Substitutions in a minibinder against 2'-5' RNA ligase

The target is 2'-5' RNA ligase: MRIGFAILLDDESHNFARQVELELCEKFGLCWGLRQSPHITIKTPFDTPDLRPIVNYLEELSTEISPFSIELEGFNSFEPKVLFIDVKDNPALQNLHLRILKDLQEKFQITPSQFEGPNMKFHSSIALEDTTEDKFQEAQAYLSQKKPYFKFKADTIGIFYHLGDAGWAIIRRINLNQTT

The starting binder is: MLTREDIIKIIRDLIQEVAFAGIAPLDTESMLKVVIQYFENNGEEEYINKEYLRKEIREELRKQGFKVD

Predicted structure:
Amino acid sequence: MRIGFAILLDDESHNFARQVELELCEKFGLCWGLRQSPHITIKTPFDTPDLRPIVNYLEELSTEISPFSIELEGFNSFEPKVLFIDVKDNPALQNLHLRILKDLQEKFQITPSQFEGPNMKFHSSIALEDTTEDKFQEAQAYLSQKKPYFKFKADTIGIFYHLGDAGWAIIRRINLNQTT
Amino acid sequence: MLTREDIIKIIRDLIQEVAFAGIAPLDTESMLKVVIQYFENNGEEEYINKEYLRKEIREELRKQGFKVD
């Protein structure tokens, strides 16, 4: 089975991301973003034969990590085909990512991907479809008039399960430690 | 030694990673750069055949419902 880990957005940020994804699909045909819940990736996908040890690991890790603030600000892009909600620089997010990479390598022999490590750029994707450059540019111009800002407590890690070409489903939610 | 099936799995896994993390465009030439970088990082440059890799990338993108150029 193929899974990944991500921070889930709060309700307000989630609903904003979904509203924008629906608008991009309806106005510009950029619909791929609707195939997965809004999220901020903290571990890129990997294969595992058994989910149970991975869930046990995350449950144990979550007893050690308190909820932390995330700031979402504006839109950005990777070249003309990926649009996302930008995540402001966040040491707690970076430290969580690096901790997970180390633990998965040591406990499960899961090696980091070429996109992972100290230089990973955190973001929440809203469009990544490769339909037309004109539609992408129109979407980017449309988004340029929006100046979203959200600040929320990241308190939940989602385990995403790959459904093949149907996208990704959240199969488990792991709550971070809330002792204070 | 990598088989054809191994190379197809590598391409599929990289497309899934890019799609999940939203970290690069999902077109043939952008994915070709990603796949080439993977082989270079793993000391497997002998498997870099651009025309073959483009062919397999297009097929995997099509299977996942992306428009293929």
């Amino acid at each position: 089975m193929r899974i990944g880990f991500a921070i889930l957005l709060d309700d307000e940020s989630h609903n904003f991301a979904r509203q924008v994804e629906l608008e991009l699909c309806e106005k510009f045909g950029l619909c791929w973003g609707l195939r997965q819940s809004p999220h901020i990736t903290i571990k890129t996908p990997f294969d595992t034969p058994d989910l149970r040890p991975i869930v046990n690991y995350l449950e144990e890790l979550s007893t050690e990590i308190s909820p932390f603030s995330i700031e979402l600000e504006g839109f950005n892009s990777f070249e003309p085909k990926v649009l996302f909600i930008d995540v402001k620089d966040n040491p707690a997010l970076q430290n969580l990512h690096l901790r997970i990479l180390k633990d998965l390598q040591e406990k499960f022999q899961i090696t980091p991907s070429q996109f992972e490590g100290p230089n990973m750029k955190f973001h929440s994707s809203i469009a990544l479809e490769d339909t037309t450059e004109d539609k992408f540019q129109e979407a980017q111009a449309y988004l340029s008039q929006k100046k979203p800002y959200f600040k929320f407590k990241a308190d939940t890690i989602g385990i995403f399960y790959h459904l093949g070409d149907a996208g990704w489903a959240i199969i488990r939610r792991i709550n971070l430690n809330q002792t204070t | 030694m990598l088989t054809r099936e191994d190379i197809i799995k590598i391409i599929r896994d990289l497309i899934q990673e890019v799609a999940f993390a939203g970290i690069a465009p999902l077109d043939t030439e952008s994915m070709l750069k990603v796949v080439i970088q993977y082989f270079e990082n793993n000391g497997e440059e002998e498997y870099i055949n651009k025309e073959y890799l483009r062919k397999e990338i297009r097929e995997e993108l099509r299977k996942q419902g992306f428009k293929v150029d």

Every structure and binding outcome described here is computed, and none is measured.

What happens with Q to M at position 64, in the binder's third helix, where glutamine only grazes the target's W32, R35 and D165? The variant comes out far behind the starting design in the prediction. No reliable bound arrangement emerges, and such light contacts do not explain so large a loss.

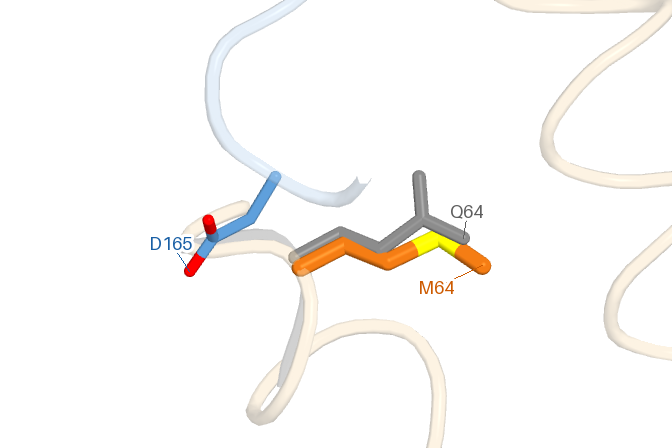
Q to M at position 64, overlaid on the earlier pose, with the old side chain gray, the new one orange and target D165 blue. Here and below, any dashes link polar atoms that lie close in one sampled model; the discussion ignores those that don't recur across predictions.

How about Q to R at position 64, putting a positive charge where glutamine brushes the target's acidic D165? This is predicted to impair binding severely, and the binder again cannot be placed with confidence. Perhaps glutamine's size or neutral amide suits this part of the helix.

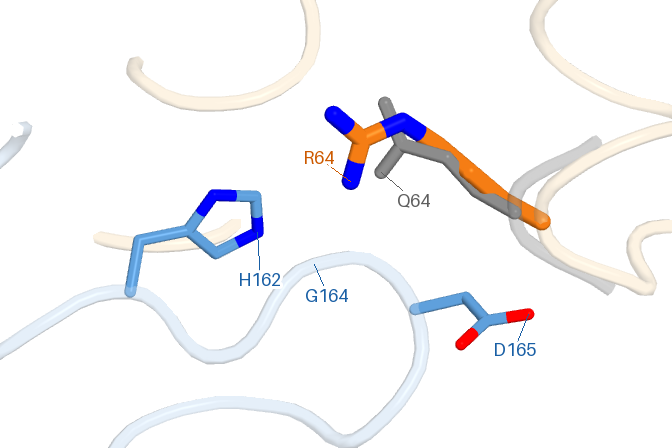
Q to R at position 64, overlaid on the earlier pose, near target H162, G164 and D165.

What does F to L at position 20 do? This first-helix ring nestles among the target's G4, H39, T41, P45, F160 and W168. The prediction puts leucine far behind, with no convincing complex. It is hydrophobic too, but probably cannot fill the space a broad, flat ring occupies.

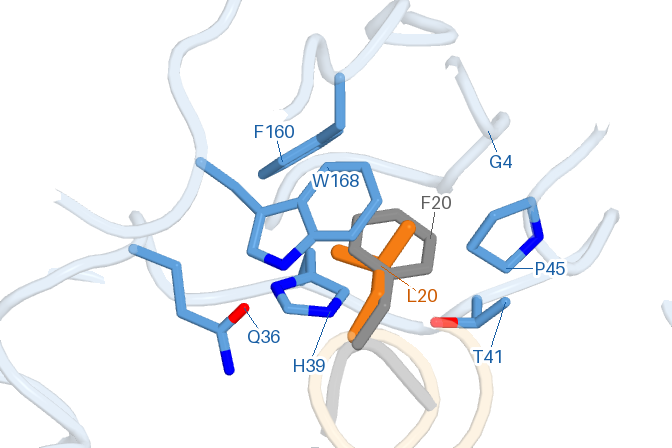
F to L at position 20, among target H39, T41, P45, F160 and W168.

And F to V at position 20, in the same pocket? Predicted binding is badly impaired, and the docking is uncertain. Valine is smaller still and branches close to the backbone, so it likely leaves much of the pocket empty.

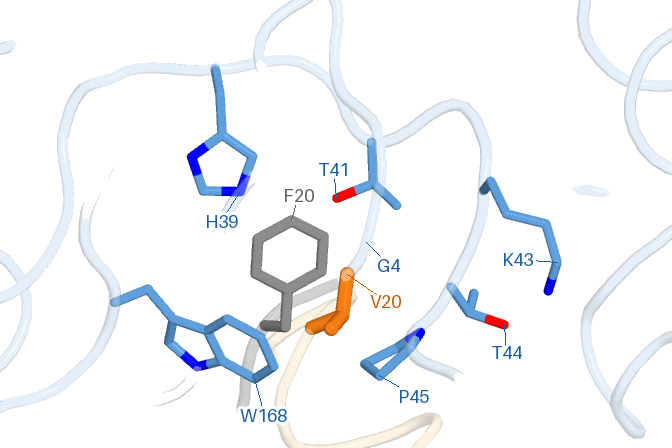
F to V at position 20, among target G4, H39, T41, P45 and W168.

What follows from combining E to Y at position 17, V to L at position 34 and Y to N at position 38? The binder's E17, in the first helix, hydrogen-bonds to target T44 and S113, while its second-helix V34 and Y38 lie by target Q114. The trial comes out far behind in the prediction, without a dependable binding mode. Losing glutamate's hydrogen bonds may matter, but the three effects cannot be separated.

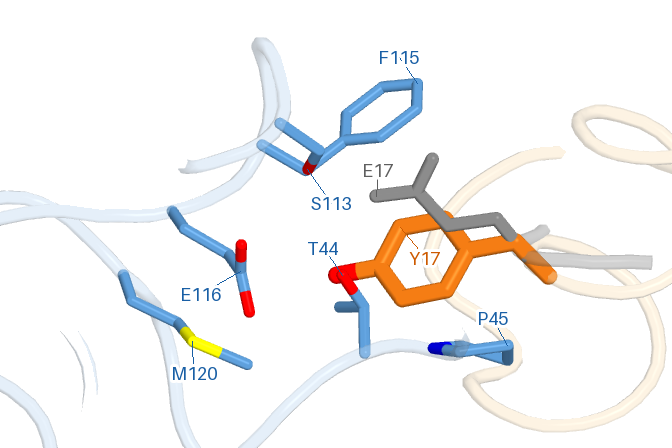
E to Y at position 17, overlaid on the earlier pose, near target T44, P45, S113 and F115.

How does L to F at position 26 fare, in the loop after the first helix, where leucine rests against target L128? It is predicted to impair binding greatly, leaving the binder's placement unresolved. The rigid ring may be too bulky here.

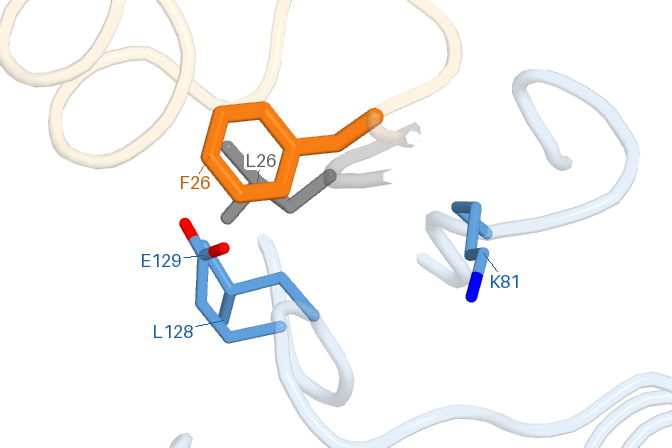
L to F at position 26, beside target K81, L128 and E129.

What about P to G at position 25, where the loop's proline leans on target K81 and V82? Glycine comes out ahead in the prediction, and this variant replaces the start as the working design. Glycine hardly reaches those residues, but binder L26 now meets target W32, and binder F66 and K67 engage target E129. Removing proline's backbone constraint plausibly lets the binder settle more closely elsewhere.

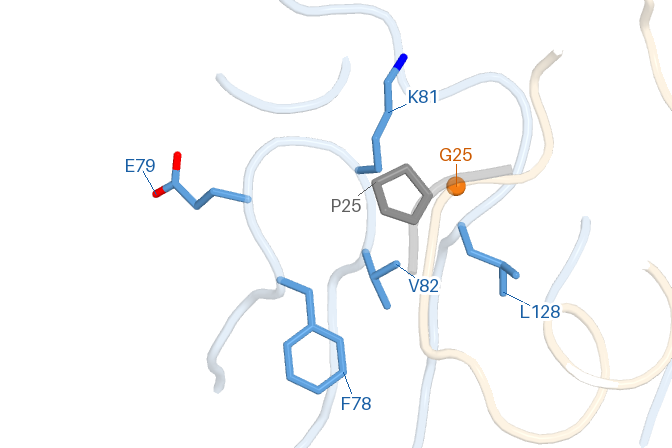
P to G at position 25, near target K81, V82 and L128.

What comes of D to Q at position 13, G to E at position 25 and Q to R at position 64 together? The binder's first-helix D13 forms a salt bridge with target R2, while the other two only skim the surface. The set falls far behind the working design in the prediction and yields no trustworthy complex. Losing the salt bridge could contribute, though the arginine substitution was already costly alone.

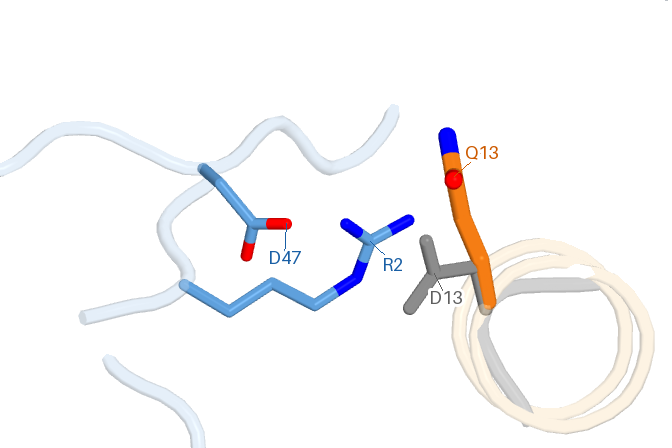
D to Q at position 13, overlaid on the earlier pose, near target R2 and D47.

Where do Q to I at position 16, A to D at position 19 and R to K at position 62 lead? In the binder's first helix, Q16 hydrogen-bonds to target R2 and H162, and A19 touches target W32 and Q36. Its third-helix R62 has no lasting target contact. The combination is predicted to improve binding and becomes the working design. Isoleucine lies against target R2, P45, H162 and W168, aspartate hydrogen-bonds to target W32, Q36 and W168, and lysine stays uninvolved. Added nonpolar packing and a carboxylate facing hydrogen-bond donors could both help, but neither is tested alone.

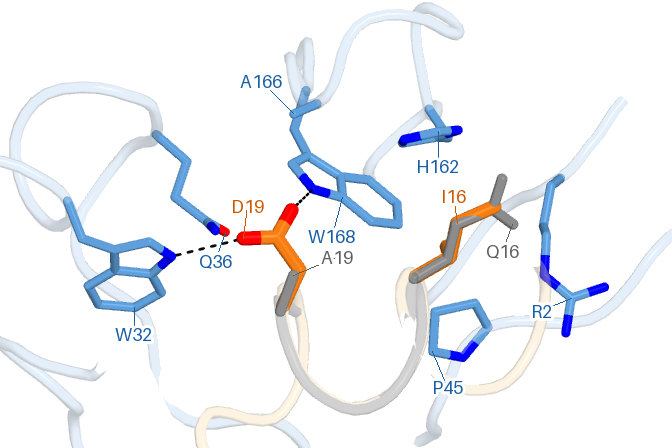
Q to I at position 16 and A to D at position 19, with target R2, W32, Q36, P45, H162 and W168.

What if we make L to V at position 14, E to R at position 17 and K to N at position 67? Binder L14 grazes target Q114, binder E17 bonds to target T44 and S113, and binder K67 pairs with target D130. Predicted binding suffers heavily, and no clear arrangement is found. Reversing the charge at position 17 is a plausible cause, though not an isolated one.

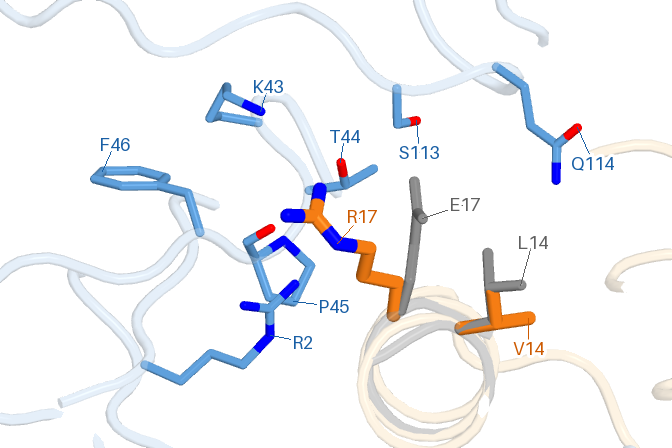
E to R at position 17 and L to V at position 14, overlaid on the earlier pose, near target T44, S113 and Q114.

What is the effect of I to Q at position 16, I to D at position 23 and G to P at position 25? The first isoleucine covers target P45 and W168, the second touches target F115, and glycine sits lightly by target K81. This trial lands far behind in the prediction. Glutamine and proline recover their original contacts, and aspartate lies against target F115. Undoing two earlier substitutions and setting a charge against a nonpolar ring may each carry a cost.

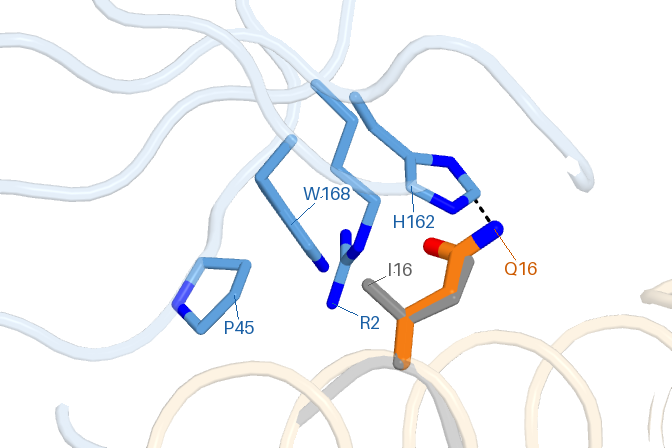
I to Q at position 16, with target R2, P45, H162 and W168.

How do I to M at position 23, L to V at position 26 and F to S at position 66 play out? These loop residues contact target F115, L128 and the R35, E129 and A166 patch, respectively. Together they are predicted to impair binding sharply. Methionine and valine keep their main partners, but serine makes no stable contact, and binder D19 and G22 each lose a hydrogen bond. The missing ring is one possible explanation.

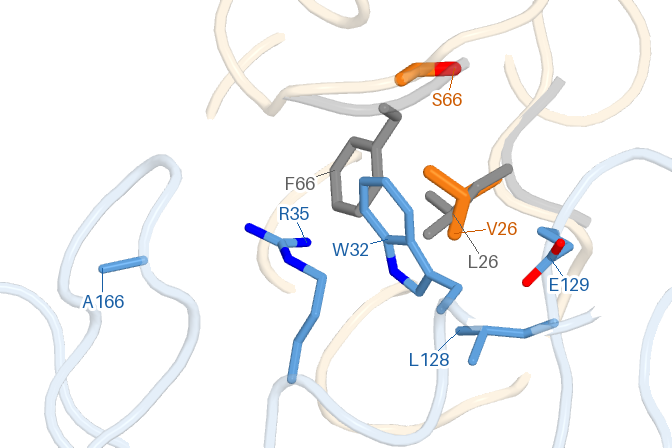
L to V at position 26 and F to S at position 66, with target W32, R35, L128, E129 and A166.

What should we expect from I to L at position 16, F to Q at position 20 and K to R at position 63? Isoleucine and phenylalanine both contact target P45 and W168, while lysine just reaches target D165. The variant trails far behind in the prediction, with no credible docking. A polar amide in the ring's pocket is a likely culprit, given the earlier trials there.

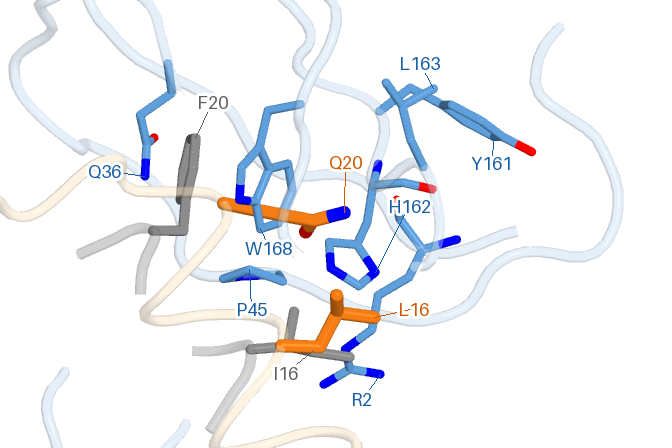
F to Q at position 20 and I to L at position 16, overlaid on the earlier pose, near target P45, H162 and W168.

What about K to Q at position 67, in the binder's tail, where lysine forms a salt bridge with target D130 but sits near target K135? Predicted binding is essentially unchanged, so the working design keeps lysine. Glutamine preserves the backbone hydrogen bond to target E129 and rests against that residue. Lost attraction and relieved repulsion may roughly cancel.

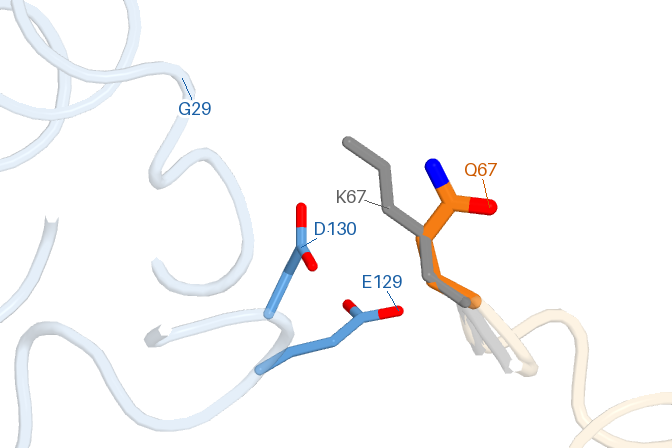
K to Q at position 67, near target G29, E129 and D130.

How does the pocket around target P45, F160 and W168 respond to F to Y at position 20? The added hydroxyl is predicted to impair binding greatly. Tyrosine keeps most ring contacts and hydrogen-bonds to the backbone of target F5, while binder D19 loses a hydrogen bond to target Q36. These contacts hardly explain the size of the drop; crowding or the cost of burying a polar group might.

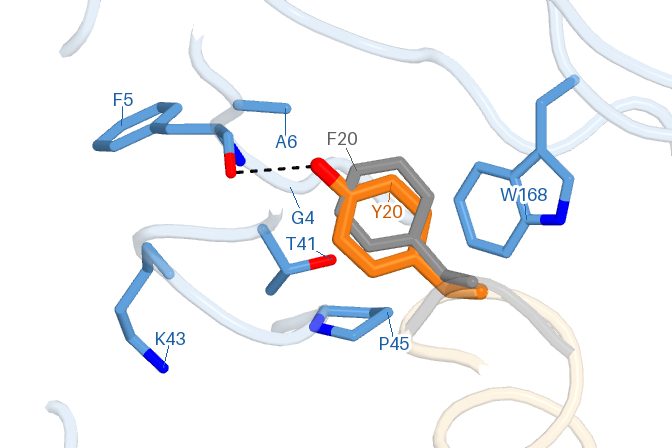
F to Y at position 20, among target G4, F5, T41, P45 and W168.

What results from D to E at position 13, E to T at position 17 and V to L at position 18? Aspartate pairs with target R2, glutamate bonds to target T44 and S113, and valine brushes target L128. The prediction leaves this trial far behind, its binding mode uncertain. Threonine may be too short to replace glutamate's bonds, although either other substitution could contribute.

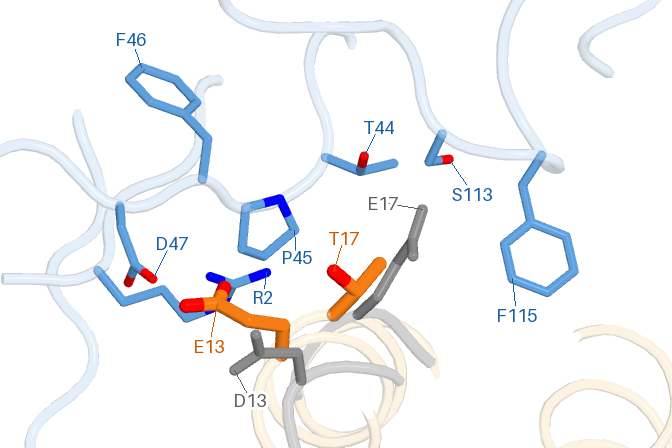
E to T at position 17 and D to E at position 13, overlaid on the earlier pose, near target R2, T44, D47 and S113.

The best design overall carries G25, I16, D19 and K62. It comes out far ahead of the start in the prediction, with a confidently modelled interface.

Its sequence is: MLTREDIIKIIRDLIIEVDFAGIAGLDTESMLKVVIQYFENNGEEEYINKEYLRKEIREELKKQGFKVD

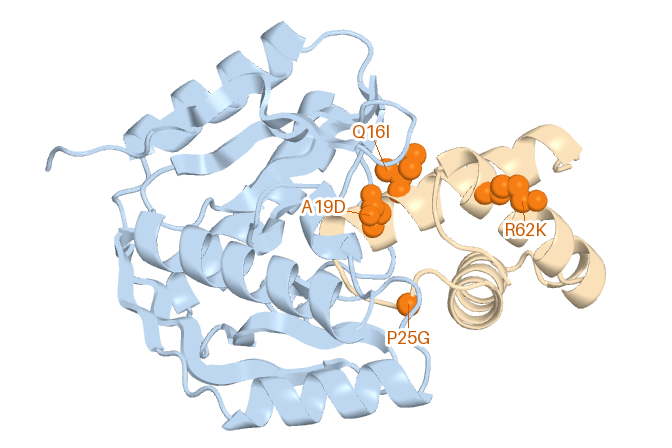
The final complex, with the target pale blue, the binder pale orange and side chains that differ from the start as orange spheres.

What, then, does this target want? The predictions favor a first helix anchored by phenylalanine at position 20, with leucine, valine and even tyrosine to be avoided. Around it they favor nonpolar isoleucine at 16 together with hydrogen-bonding aspartate at 19. Keeping aspartate at 13, by target R2, and glutamate at 17, by target T44 and S113, also looks prudent, though that evidence comes only from combined substitutions.

In the binder's loops, the predictions favor flexible glycine at 25, leucine over a bulkier ring at 26 and, less certainly, hydrophobic side chains at 23 and 66. Position 67 accepts lysine or glutamine, whereas at position 64 the predictions favor keeping glutamine and avoiding methionine or arginine.